# Shaping a minibinder against phosphinothricin acetyltransferase

The target was phosphinothricin acetyltransferase from Terrisporobacter.

Target sequence: MNEFVMRFAEKKDAESILKIYAPYVVNTSITFEYTVPTIEEIGTRIEEIKGNYPYIVCESYNNVIGYAYANKAMIRDACNWNAELSIYVDRKHTHKGIGRGLYTCILEILAHQNVKNVYSIITVPNNNSIKLHEFFGFKKLGSYPNCGYKLGKWHDIIIMGRNLGNHKKPPNPFIKITDVSNDITNGILNVVSSIINNRI

Starting binder sequence: DKKVMDAYNSVRRIITLIALGPPGEGVKNPDVRAEMNTLIDLLENITDEQFKDFIDTLPEDTYNQLMKLFKDFRAQ

Structure prediction before any mutation:
């Protein structure tokens, strides 16, 4: 039984991704965005990210139930070996393997891109997100108290991070996602899809 | 090269089995141990050139994880 599929996001996924994201915008401080984006805005974000970084969805029977992506963490050229991760899972689908599967895909792909450090920015409290990141070896690096105002409150964030490779001198160049072999990326997605279906 | 890709896919399966398995089990997980043995068999049946290609396919993080897994596997 092949309930779950890990695959690259496409622009046509924008509506499904927005259905997951919009409740977080309206009802939580997990994202500091105030206004729910349009489908077109989400589609543009998907295309912009896919030029350089992986954007992965998990489907359950052709319905997107979670997604994760990486993006440029810091603008300066000296920071080209960093990526920031984001992950959202539909709360209605409480399969614990979904988040782990998405992050397994993302981290394995980023390792092939010569990314050396990965970071996540987490609005606290968020025990589930913190535990997911700790499971993948992320550690708390610092906090920004009262850095976002939303829903009538000031909110803190934490920064979590981990190394993803050796910091060679000089580092190998960053490799865009579009320049990673399809055999490698499809292999990663297919292996994770196969194993998640066998364990759930 | 098919043999090289088979070995690489075995590494992917090991990492994924650990990531989706119970925390802390690592090489004690029977499915992981079975795949470690599969990987060993694959690596024993390739040439030195194929082994170099296999190593060159692995990202640094993957290589480091694999070396730690083999160390832990031998200790069992």

All structures and binding outcomes described here were predicted by computation, not measured.

## Around the target's arginines

The first step was D61Y, in helix 4 of the binder, where Asp61 formed a salt bridge with the target's Arg162 and rested against its Leu164. The modelled interaction got weaker. Tyrosine touched both residues and hydrogen-bonded to Arg162, but the charge pairing was gone, and the binder's neighboring Glu60 lost its salt bridges too. Those losses probably outweighed the added packing. The starting design remained the template, the best design so far on which each step was built.

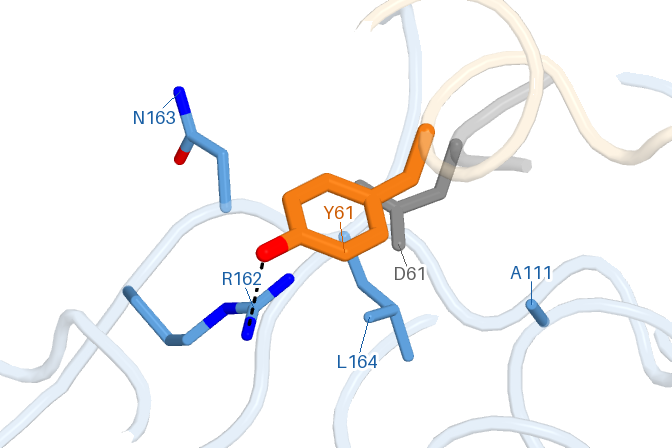
D61Y near the target's Arg162 and Leu164, with the old side chain in gray, the new one in orange and target residues in blue. Throughout, dashed lines are the polar contacts of just the one model drawn; the text counts only contacts that most of the models share.

G21D changed a binder loop glycine whose backbone hydrogen-bonded to the target's Arg100. The design scored about level with the template, which was retained. Aspartate kept the same bond and made no side-chain contact, suggesting that the backbone did the work here.

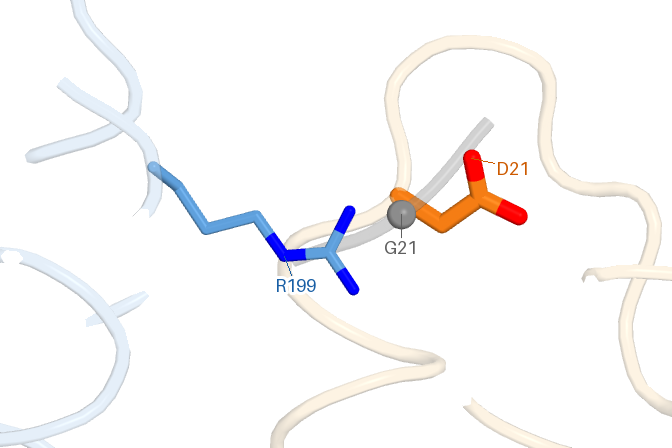
G21D, shown with the target's Arg199.

In binder helix 2, D31E lengthened an aspartate that was paired with the target's Arg199. Predicted binding was essentially unchanged, and the mutation was not kept. Glutamate formed the same salt bridge, so the flexible arginine seemed able to meet an acid of either length.

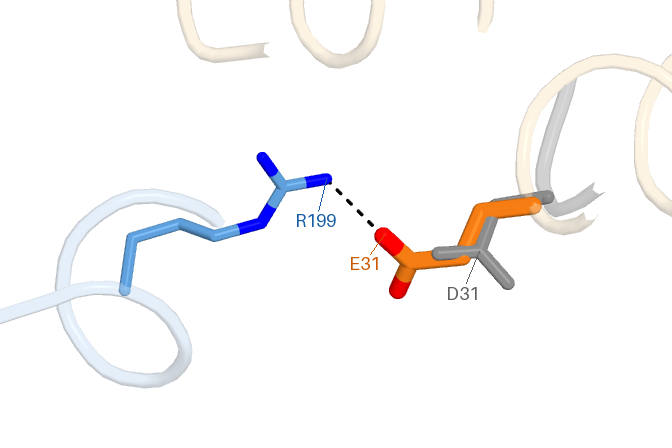
D31E beside Arg199 of the target.

## Helix 1 and the target's loop at Asn166

I15N replaced an isoleucine in binder helix 1 that only grazed the target's Glu108. The result was expected to be a far weaker binder and was dropped. It could not be placed on the target with confidence. So little direct contact does not explain the loss, but Ile15 may have supported the binder's own fold, a job ill suited to polar asparagine.

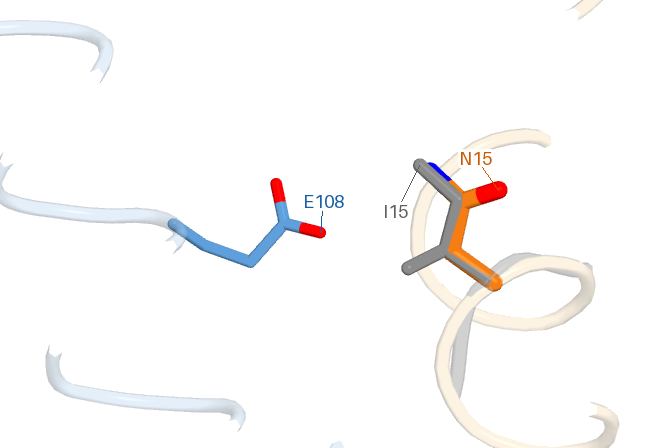
I15N, with the target's Glu108.

E60D shortened the binder's Glu60, which formed salt bridges with the target's Lys116 and Lys168 and hydrogen-bonded to the backbone of its Asn166. This design scored above the template and took its place. Asp60 gave up Lys168, kept the Lys116 bridge and the backbone bond, and settled against the target's Gly165 as well as Asn166. The shorter acid may have fitted this loop more snugly, with less flexibility to lose on binding.

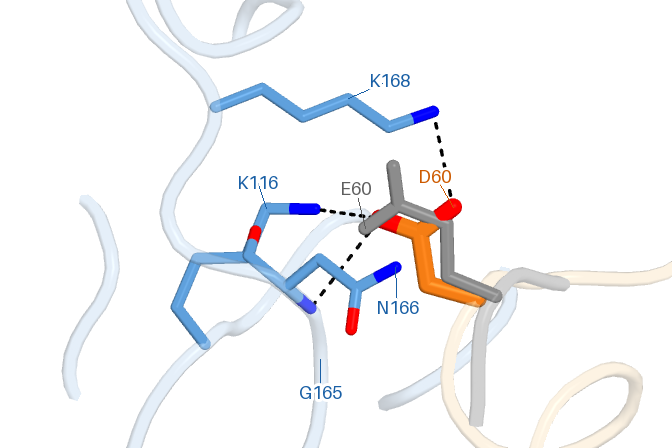
E60D among the target's Lys116, Gly165, Asn166 and Lys168.

A19W+D60T altered that new aspartate together with the binder's Ala19, which lay against the target's Thr104. The modelled interaction became much weaker, and neither mutation was kept. No reliable bound arrangement emerged. Tryptophan may have been too large for the space, and threonine could not preserve the salt bridge, but the two effects could not be separated.

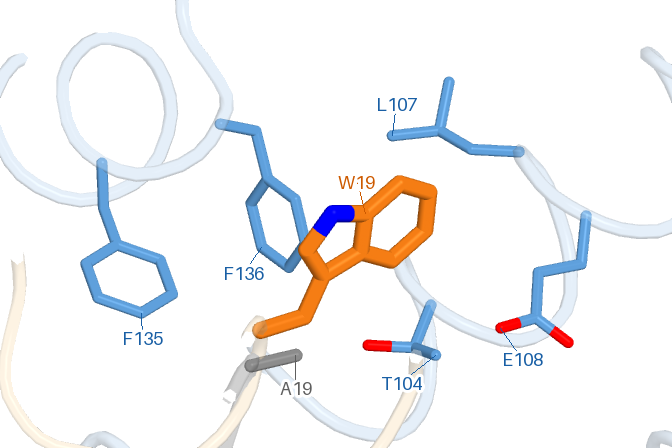
A19W, with target residues including Thr104, Phe135 and Phe136.

## Helix 1 and the target's helices

N9F changed the binder's Asn9, which had no lasting contact with the target. The design was expected to be a far stronger binder and became the template. Phe9 lay over the target's Gly187 and Val191. Glycine leaves room on a helix surface, and covering that spot and the adjacent valine with a hydrophobic side chain probably drove the gain. New hydrogen bonds may also have helped, from the binder's Tyr8 to the target's Glu108 and from the binder's Arg12 to the target's Thr104.

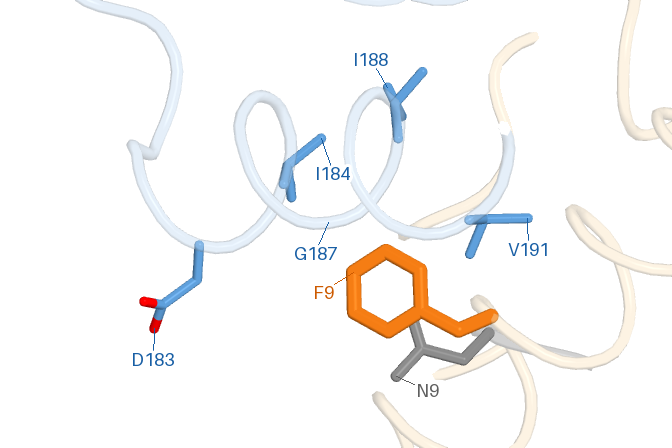
N9F beside the target's Ile184, Gly187, Ile188 and Val191.

Next door, Y8S replaced the binder tyrosine that leaned on the target's His112 and hydrogen-bonded to both it and Glu108. The variant scored far below the template and was discarded. Ser8 made no consistent contact, and the binder's Arg12 lost its bonds to the target's Thr104. Serine also has a hydroxyl, but it apparently lacked the reach and packing surface of the ring.

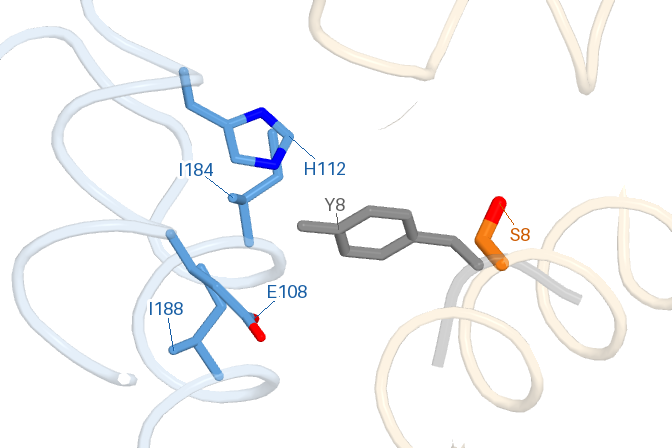
Y8S, with the target's Glu108, His112, Ile184 and Ile188.

F9S put a small polar residue where the binder's Phe9 covered the target's Gly187 and Val191. Predicted binding weakened sharply, so Phe9 stayed. Like the original asparagine, serine failed to engage the target, and the hydrogen bonds that had arrived with Phe9 disappeared. This supported the idea that hydrophobic packing here also steadied neighboring contacts.

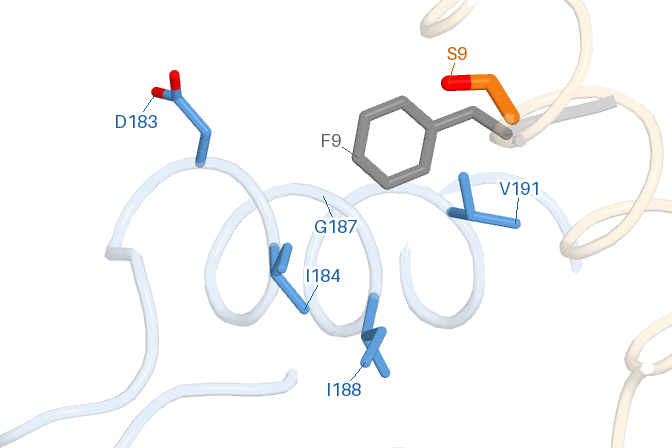
F9S near the target's Gly187, Ile188 and Val191.

Farther along helix 1 came T16L+L20Q. The binder's Thr16 touched the target's Val192 and Ile195, while its Leu20 nestled among the target's Arg100, Ile195, Ile196 and Arg199. The pair scored far below the template and was set aside. With no trustworthy model of the complex, the cause was uncertain: glutamine may have been too polar for the isoleucine patch, leucine may have crowded position 16, or both.

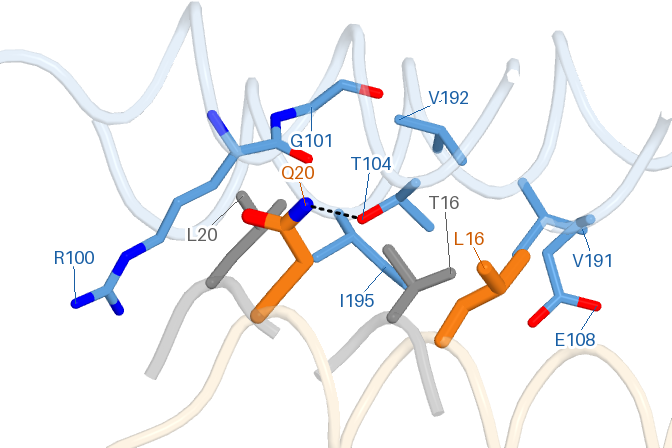
T16L+L20Q, with target residues including Arg100, Val192 and Ile195.

## Hydrophobic side chains in and around helix 1

P59F replaced a binder loop proline that sat against the target's Ala111 and His112. The modelled interaction weakened, and proline was retained. Phenylalanine kept both contacts and reached the target's Glu108, but the binder's Tyr8 no longer packed against His112, and its Phe9 shifted from the target's Val191 to Ile188. The larger ring probably disturbed the seating of helix 1.

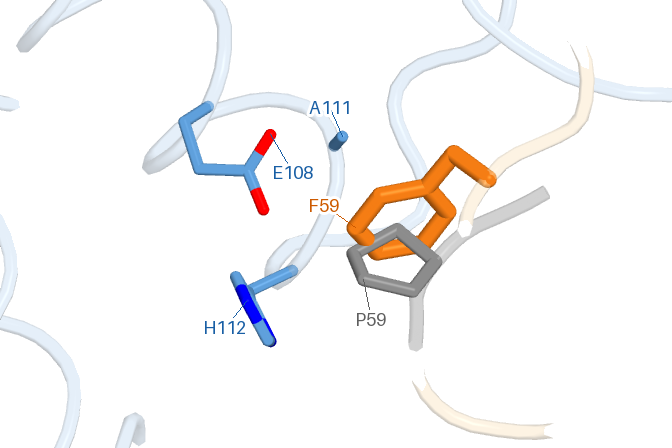
P59F next to the target's Glu108, Ala111 and His112.

F9I exchanged the binder's ring over the target's Gly187 and Val191 for a branched side chain. The design was expected to bind about as well as the template, which kept Phe9. Isoleucine covered the same target residues. Set beside asparagine and serine, this suggested that the position needed hydrophobic bulk, whether aromatic or not.

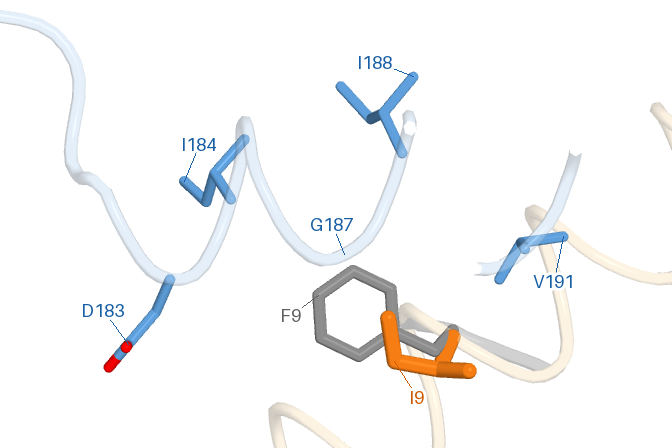
F9I, shown with the target's Ile184, Gly187 and Val191.

I15F enlarged the binder's Ile15, which in this template just brushed the target's Thr104. Predicted binding hardly moved, and the template stayed as it was. Phe15 was equally peripheral to the interface. Tolerance of phenylalanine but not asparagine fitted a hydrophobic role within the binder itself.

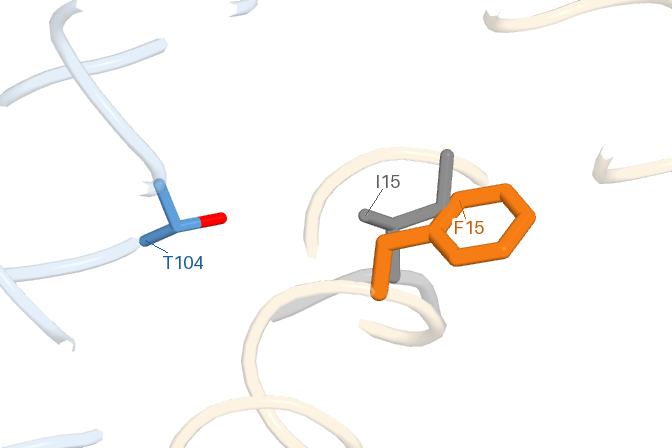
I15F, with Thr104 of the target.

## Charged and polar contacts across the interface

D60K reversed the charge of the binder's Asp60, which paired with the target's Lys116, lay along its Gly165 and Asn166, and bonded to the Asn166 backbone. The design scored below the template and was not kept. Lysine still touched Asn166 but made neither the salt bridge nor the hydrogen bond. A positive charge was probably unwelcome beside Lys116, with which both acids had paired.

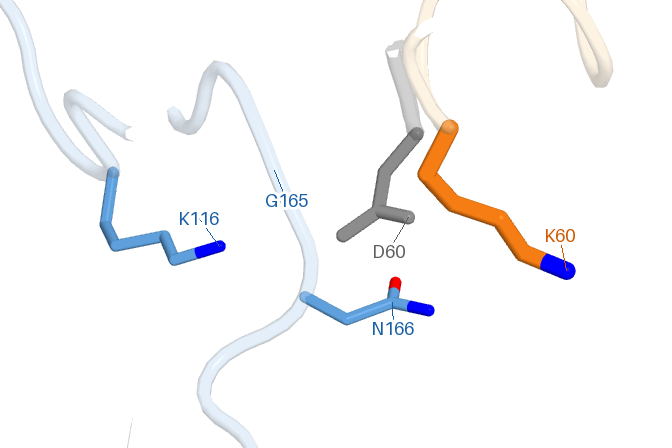
D60K near the target's Lys116, Gly165 and Asn166.

R12M+N29D changed two separate sites on the binder. Arg12 hydrogen-bonded to the target's Thr104, formed a salt bridge with its Glu108 and packed against Glu108, Ile188 and Val191. Asn29, in a loop, scarcely reached the target's Arg199. The modelled interaction got stronger, and both mutations entered the template.

Met12 kept the packing without the polar bonds. Asp29 formed a salt bridge with Arg199, which also gained a hydrogen bond to the backbone of the binder's Leu17. Methionine may have suited its partly hydrophobic surroundings, and the new charge pair may have secured the loop, but neither mutation was tested alone.

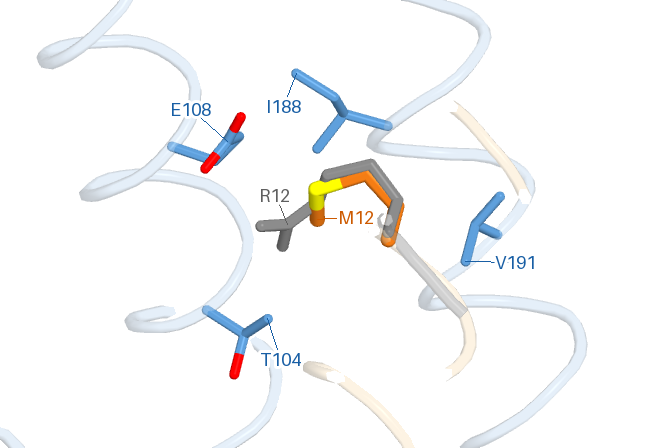
R12M among the target's Thr104, Glu108, Ile188 and Val191.

T16W+D29Q replaced the binder's Thr16, which rested on the target's Val192 and Ile195, and its Asp29, now paired with the target's Arg199. The outcome was a much weaker predicted binder, leaving the template unchanged. Trp16 touched a wider area, including the target's Arg100, Gly101, Thr104 and Ile196, while Gln29 only skimmed Arg199. The binder's Met12 also lost touch with the target's Ile188, and its Leu20 with Arg100. Tryptophan may have wedged helix 1 out of position, though the lost salt bridge could also have been responsible.

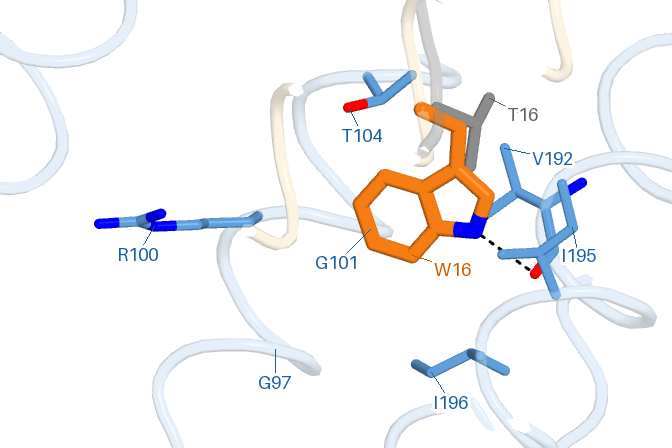
T16W, with target residues including Arg100, Thr104, Val192 and Ile195.

Y8Q+N64Q put glutamine at two binder positions: Tyr8, which bonded to the target's Glu108 and His112 and lay against the histidine, and Asn64, by now in only marginal contact with the target's Asn166. The pair scored below the template and was dropped. Gln64 hydrogen-bonded to Asn166, but the binder's Asp60 lost its own bond to that residue, and Gln8 found no stable partner. Given the earlier result with serine, losing the tyrosine was the likelier cause, although this step did not isolate it.

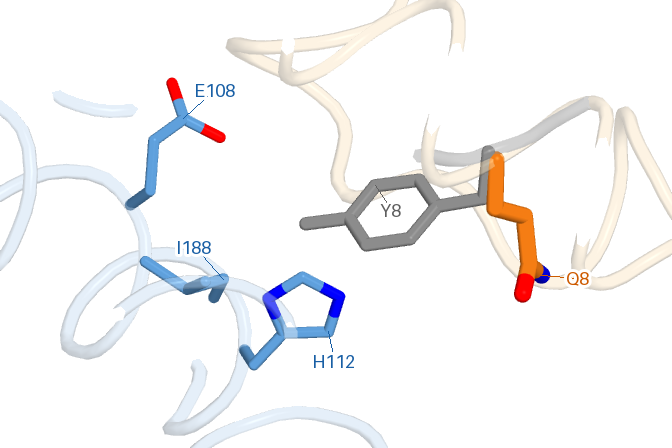
Y8Q beside the target's Glu108, His112 and Ile188.

## What this target wants from a binder

The best design carried N9F+R12M+N29D+E60D. It was expected to be a far stronger binder than the starting design, and its interface was predicted with confidence.

Final binder sequence: DKKVMDAYFSVMRIITLIALGPPGEGVKDPDVRAEMNTLIDLLENITDEQFKDFIDTLPDDTYNQLMKLFKDFRAQ

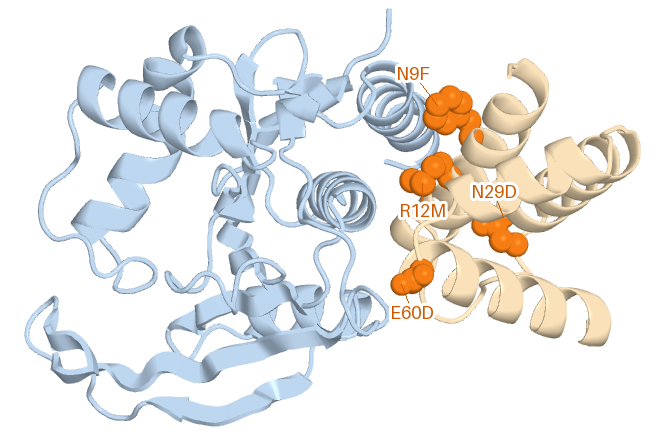
The final complex, with the target in pale blue, the binder in pale orange and the side chains that differ from the start as orange spheres.

The predictions favored a largely hydrophobic face on binder helix 1, laid along the target's helix from Gly187 to Ile196. Binder position 9 needed a sizeable nonpolar side chain, either phenylalanine or isoleucine, and position 8 did best with tyrosine reaching the target's Glu108 and His112. The binder's Met12, compact Thr16 and Leu20 completed that face, though the evidence for each came from paired mutations. Position 15 favored a hydrophobic residue despite hardly meeting the target.

Around that face, the favored design set acids against the target's basic residues: Asp60 at Lys116, Asp61 at Arg162, and Asp29 and Asp31 at Arg199. Aspartate was preferred at binder position 60, while either acid served at 31.

The predictions argued against small polar residues at binder positions 8, 9 and 15, a positive charge at 60, and aromatic rings at 59 or 61. Less certainly, because these changes came in pairs, they also disfavored extra bulk at 16 or 19, a polar residue at 20 and loss of the acid at 29.